User: An arginine on the target, an HDOD domain-containing protein from Gammaproteobacteria, faces three acidic side chains of a 71-residue minibinder. What else forms the interface?

Target: MSLNSLFEHIHQLPSVPAVVTELIASLDNDKISIHRVSTTIHKDPNLSLKLLRSANSVRYGMGRNVATIDDALLLLGFDRVRMLVIASGMVGLLKEVPGLDRQAFWHESFMVANLSRTIVRHSQLQDLVPETAFTCGILHHVGSALMHIGHPETMRRIDALVAEGAPRAELEADQFGYTFCEVGAELGRRWRFPEAICNALTYQGKPLESVPFSAYAAVVHLAIGLYHNIANGRREEHALGEMPRDVRRPLALDLLSLYEEILQVMRTDNELDVFLD

Starting binder: SKSDEEVLEAIYKYFKGSDEFQDAQAVFLKYLAFIEEVGVNFLDYEDEFLSMFDEEDKELYKNIVKPLIEQ

Predicted structure:
């Protein structure tokens, strides 16, 4: 069954909220009006409520609640509000997915997103944007959600084999001729996301195969490895030490400063979990 | 600990800007993970630790990381 057949079988893709598309497109430039973004968020009651709830959960020492989107922007800053709005918008698109544990699915997405952003913050490469890496992490397995919608019984069988240790990418390639990576990249193109994000989704499982090299694919690849090692009870220093050399070298990482920040990231309550209510 | 941070800082100072910078840091992080398992008896298990590495990383450990740990 071809990739196009999957998308034809699914009659209507969810629409990404316009503000989320704008914010994702803004990751490569500074030409976005903060006021226009605030006004657009205000017009979406679900995004507004979730953003205000998140802002109030991080409020420190103030004598009043955060009541407006403008107040949330002042408290959290634009970069953090952008990441929260992107995360909230993506969670809202995929509410009912057969065979997926919604909590586990988005928790992994949030953790990989935070780890991807953290890796970029400790890269000496000048052209990497932490918020772009965060967005790639949020989206990294969105293709799997669509495949569960389109092929629920087949994906249930694949998930069972993966739980027994079988390699997911090989099973999906043998069964479909594509993987969740290609599905996620095609979703990104249909949603009109930047090509850098779509390429990262394509190559996250095989980052050395992209031509030209996709640093964001390499970042997401390493973040997925960190997440799974640490989620399986491995210490952070162990997980960092096991990063594949050929993938991490081109990123010009400072593993010392990365290690120190990852210790804090893994100990902090995941602020994004508010969006799963 | 204070000594772990000192070793990582010394690696940073000696190798910033080279491919070996990342590799030496990775070797030290594997050392930290290994000593959490074996504790104060590391020297009894050093050959097992070294079996984890290819020849390039063994040379980084012996020539760079181990001397810094032992200071």

Model: Beyond that arginine, R245, the site includes R248, R249 and a hydrophobic patch around L255 and L256, met mainly by binder helix 2. Residues numbered above 200 here are the target's, and the rest are the binder's. Every structure, gain, loss and tie is a computed estimate, not a measurement. Each variant is compared with the template, the best design so far.

User: L8 in helix 1 touches L256, while loop residue F53 has no lasting target contact. Is the L8K, F53L version a better binder?

Model: Yes, it is predicted to be better and becomes the template. K8 keeps L256 and adds a salt bridge to E260, while L53 stays off the target. Lysine's long stem and charged tip plausibly suit a leucine beside an acid, though neither substitution is tested alone.

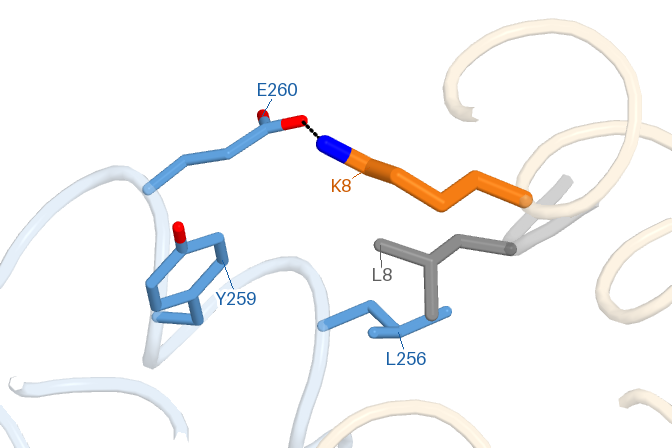
L8K beside L256, Y259 and E260, with the old side chain gray, the new one orange and target residues blue. Each close-up shows one of several predicted models, with close polar atoms joined by dashes; a bond that most other predictions lack is treated as absent in the text.

User: In helix 2, Q25 hydrogen-bonds to D254 and the L255 backbone, and A33 rests on E237 and H238. Does the binder attach better after Q25S and A33L?

Model: No, it is predicted to attach far less well, with no reliable bound arrangement. Serine may be too short for those bonds, or leucine too bulky.

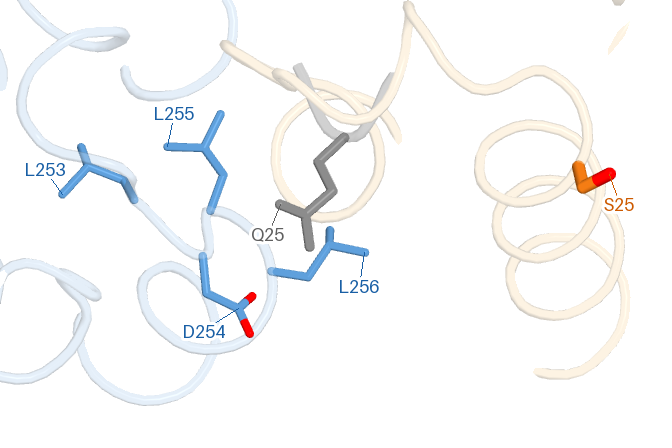
Q25S overlaid on the template pose, near D254, L255 and L256.

User: Loop residue D54 and helix 4's D57 both pair with R245. Are D54E and D57K, with Q25I at the L255 contact, deleterious?

Model: Yes, severely so in the prediction, which finds no dependable pose. Lysine may repel R245, and isoleucine's side chain cannot hydrogen-bond, but their effects cannot be separated.

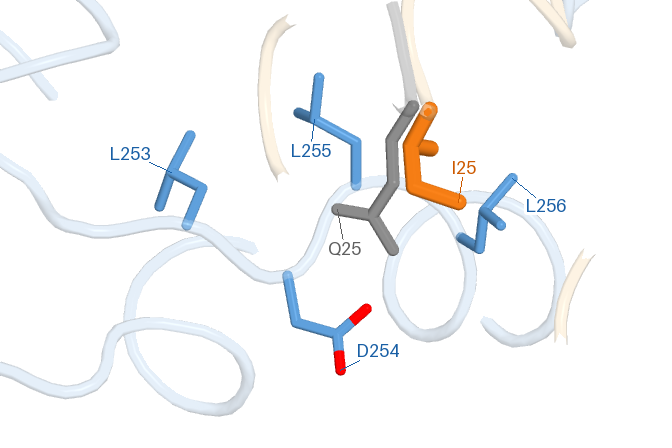
Q25I overlaid on the template pose, near D254, L255 and L256.

User: In helix 2, A26 grazes G241, R248 and L255, and E36 pairs with R235. E56 in helix 4 pairs with R245 and R249. Would A26L, E36D and E56G compromise the hold?

Model: Unlikely; the computed hold is about the same, so the template stays. L26 lies against L240 and G241, D36 still pairs with R235, and G56 loses contact. The added packing and a new D23 bridge to R245 may offset that loss.

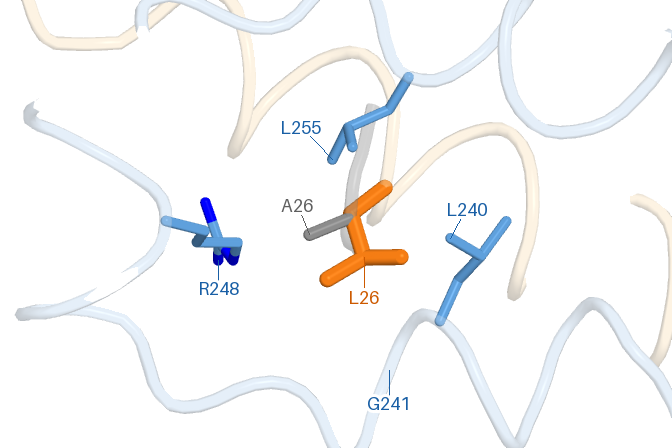
A26L with L240, G241, R248 and L255.

User: Also in helix 2, F21 leans on D254, and L29 nestles among E237, L255, L256 and Y259. How does the F21K, L29N variant compare in affinity?

Model: Its predicted affinity falls far short, and its placement is uncertain. Losing two hydrophobic side chains probably undermines the central packing.

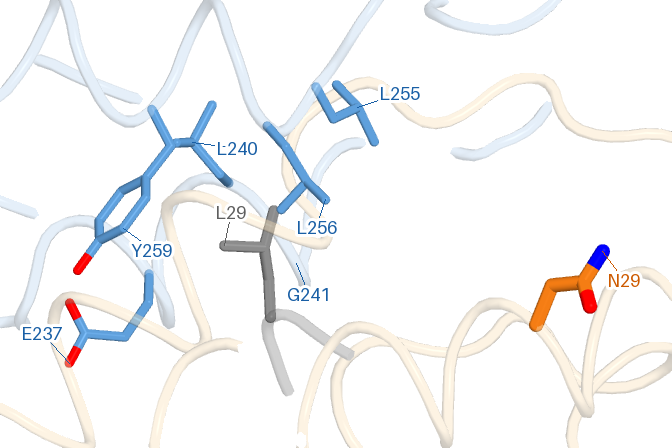
L29N overlaid on the template pose, near E237, L255, L256 and Y259.

User: Q22 in helix 2 hydrogen-bonds to R248 and the R249 backbone and touches L253 and L255. Does Q22I, with E36D at the R235 contact, outperform the template?

Model: No, it is predicted to underperform. I22 touches only A252, while D36 keeps R235 but nears the like-charged E237. Since E36D also appears in a neutral variant, losing glutamine's bonds is the likelier cause.

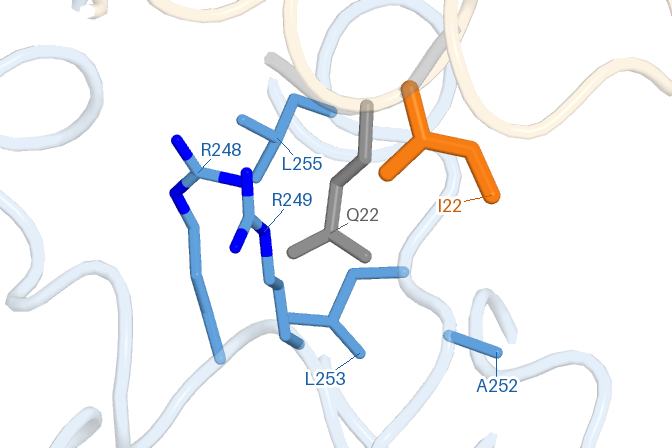
Q22I with R248, R249, A252, L253 and L255.

User: K8 meets L256 and E260, and its helix 1 neighbor Y12 hydrogen-bonds to D254 and the S257 backbone. Do K8Y and Y12H make a better binder?

Model: No, the two are on par in the model, and the template stays. Y8 hydrogen-bonds to E260 and the L256 and S257 backbones, while H12 keeps only the D254 bond. Gains and losses may cancel.

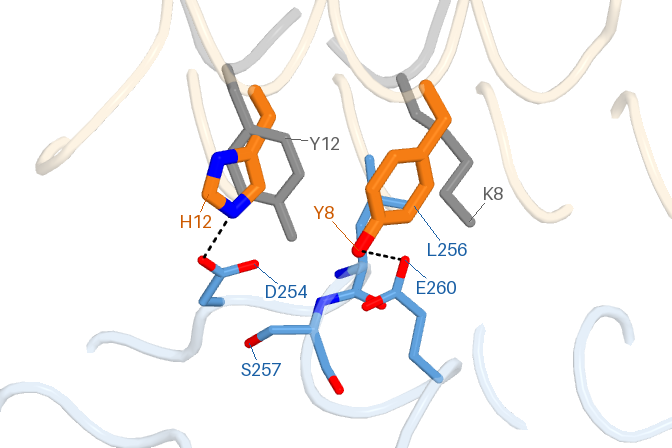
K8Y and Y12H with D254, L256, S257 and E260.

User: In helix 2, D23 bridges R248 and R249, and K30 touches G241. D54 pairs with R245. Does the binder attach better after D23W, K30H and D54Q?

Model: No, modelled attachment is much poorer, and no trustworthy pose emerges. Removing two acids that face arginines is a likely reason.

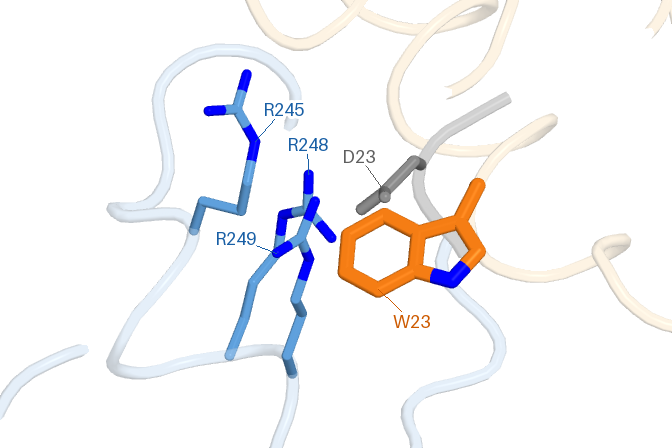
D23W overlaid on the template pose, near R245, R248 and R249.

User: Y12 contacts D254, L256 and S257, and K30 only G241. Are Y12F and K30E deleterious?

Model: No, together they are predicted to be advantageous and enter the template. F12, lacking the hydroxyl, settles against L256, Y259 and E260, and K16 replaces K8 as E260's salt-bridge partner. E30 hydrogen-bonds to H238 and the E242 backbone, despite E242's like charge. Either rearrangement could explain the gain.

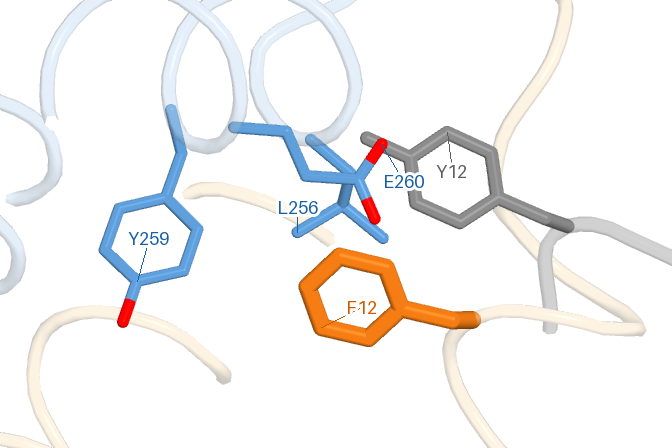
Y12F near L256, Y259 and E260, with the old binder overlaid on the new pose.

User: Would F12Y and E30N at those new contacts, plus L29R at the hydrophobic patch, compromise the hold?

Model: Yes, the expected hold is far weaker, with no credible docking. Putting a charged arginine among the target's leucines is the main suspect, though it is not isolated.

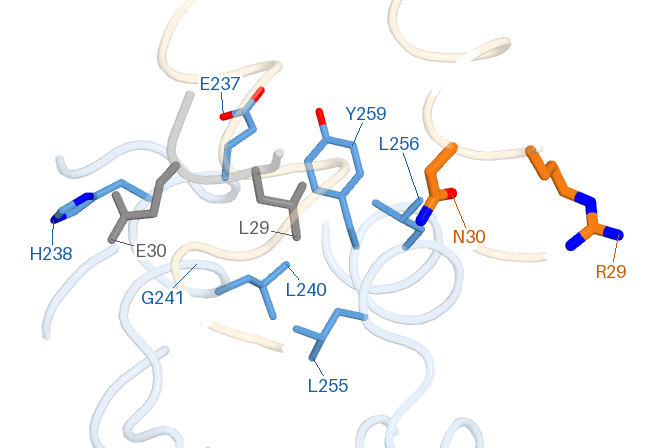
L29R and E30N overlaid on the template pose, near H238, L240, L255 and L256.

User: K8 now only brushes Y259, while in helix 2, L32 touches E237 and E36 touches R235. How does the K8A, L32V, E36D variant compare?

Model: It falls far below the template in predicted affinity. A8 touches L256, V32 keeps E237, and D36 pairs with R235, so the local contacts don't explain the drop. F12 loses its packing, which may contribute.

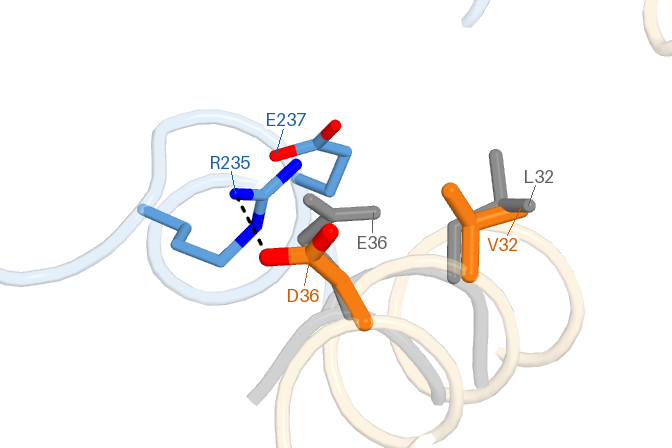
E36D and L32V with R235 and E237.

User: F12 lies against L256, Y259 and E260, while A24 and I35 in helix 2 make no lasting contact. Is it correct that F12Y, A24I and I35K together outperform the template?

Model: Correct, as predicted, and this becomes the template. Y12 regains its D254 and S257 bonds, K8 takes E260 back from K16, and I24 and K35 stay off the target. Both tyrosine and phenylalanine appear in improved variants, so the contacts don't settle the cause.

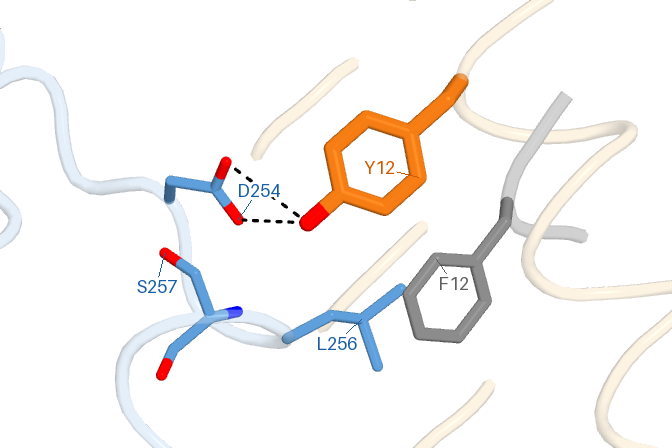
F12Y near D254, L256 and S257, with the old binder overlaid on the new pose.

User: I24 has no target partner, and A33 touches R235, E237 and H238. Is the I24A, A33S version a better binder?

Model: No, they are predicted to be level, so the template stays. S33 keeps E237 and H238, probably because serine is small enough to fit.

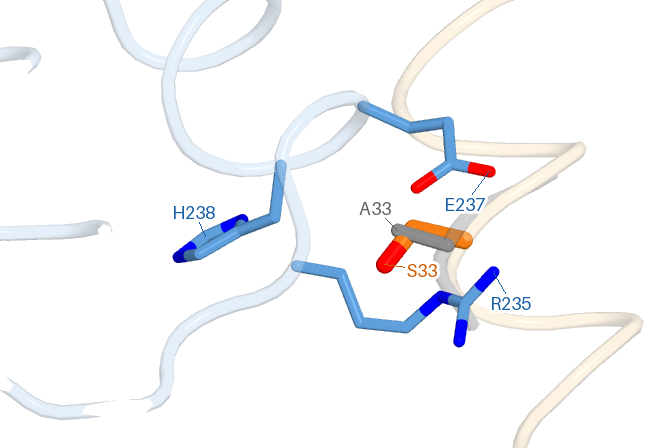
A33S with R235, E237 and H238.

User: Y12 bonds to D254 and S257, and Q25 to the L255 backbone. Does the binder attach better after Y12W and Q25G?

Model: No, computed attachment is about as before, and neither is kept. W12 bonds to D254 and covers L256 and S257, while G25 hardly reaches the target. New contacts, I11 with L256 and K16 with D254, may compensate. Q25 is dispensable here, so its lost bonds alone may not explain the earlier drops.

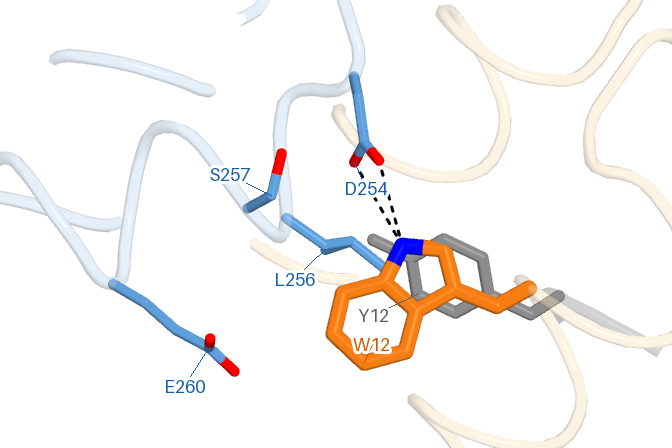
Y12W with D254, L256, S257 and E260.

User: D23 pairs with R248 and R249, and L29 fills the hydrophobic patch. Are D23A and L29E deleterious?

Model: Yes, the predicted loss is large and leaves the pose unresolved. Alanine cannot form salt bridges, and glutamate probably fits poorly among leucines and beside E237.

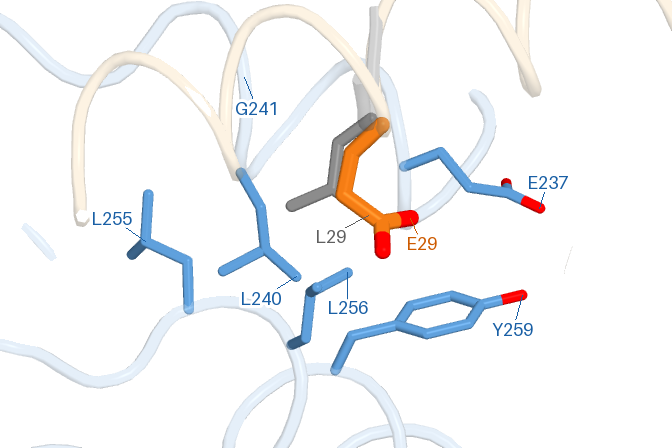
L29E overlaid on the template pose, near E237, L240, L255 and L256.

User: E30 bonds to H238 and the E242 backbone, while loop residue N41 has no stable contact. Would E30K and N41S compromise the hold?

Model: Unlikely; the modelled hold is similar, and the template stays. K30 touches only G241 and S41 stays uninvolved, suggesting that E30's bonds add little here.

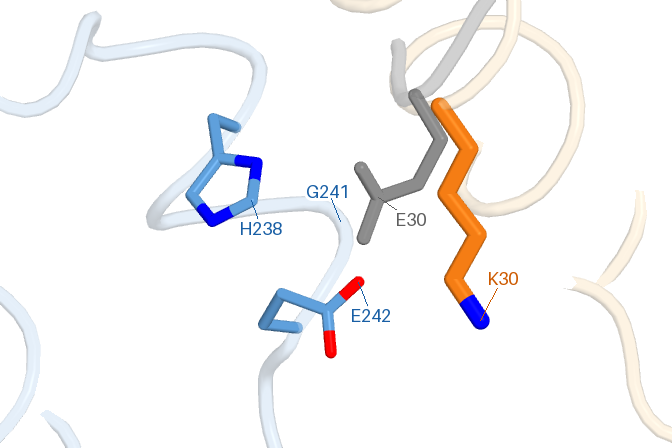
E30K with H238, G241 and E242.

User: Which design ranks highest overall?

Model: The template carrying L8K, A24I, K30E, I35K and F53L, which is predicted to bind far better than the start: SKSDEEVKEAIYKYFKGSDEFQDIQAVFLEYLAFKEEVGVNFLDYEDEFLSMLDEEDKELYKNIVKPLIEQ

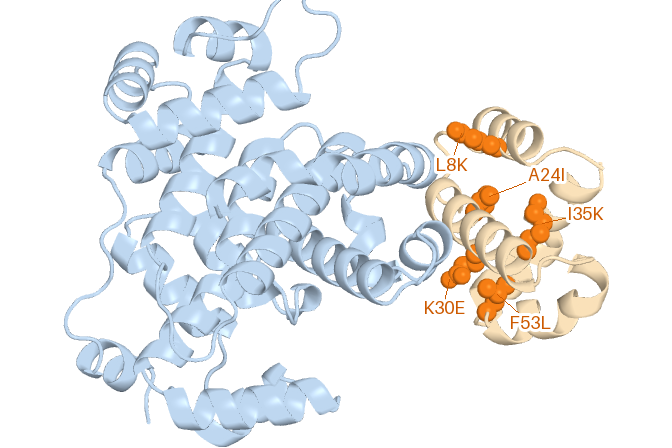
The final complex, with the target pale blue, the binder pale orange and side chains differing from the start as orange spheres.

User: What does this target want from a binder?

Model: The predictions favor a hydrophobic center with polar edges. Binder L29 covers the patch of L240, L255, L256 and Y259, Q22 hydrogen-bonds to R248 and R249, and acids at 23, 54 and 57 meet the arginines. Position 12 accepts several aromatic rings, position 8 lysine or tyrosine reaching E260, and position 33 a small side chain. Positions 30 and 56 appear more forgiving.

They disfavor polar or charged residues at 29, isoleucine at 22, and removing or reversing the charges at 23, 54 and 57. Because every variant combines substitutions, these preferences remain inferences.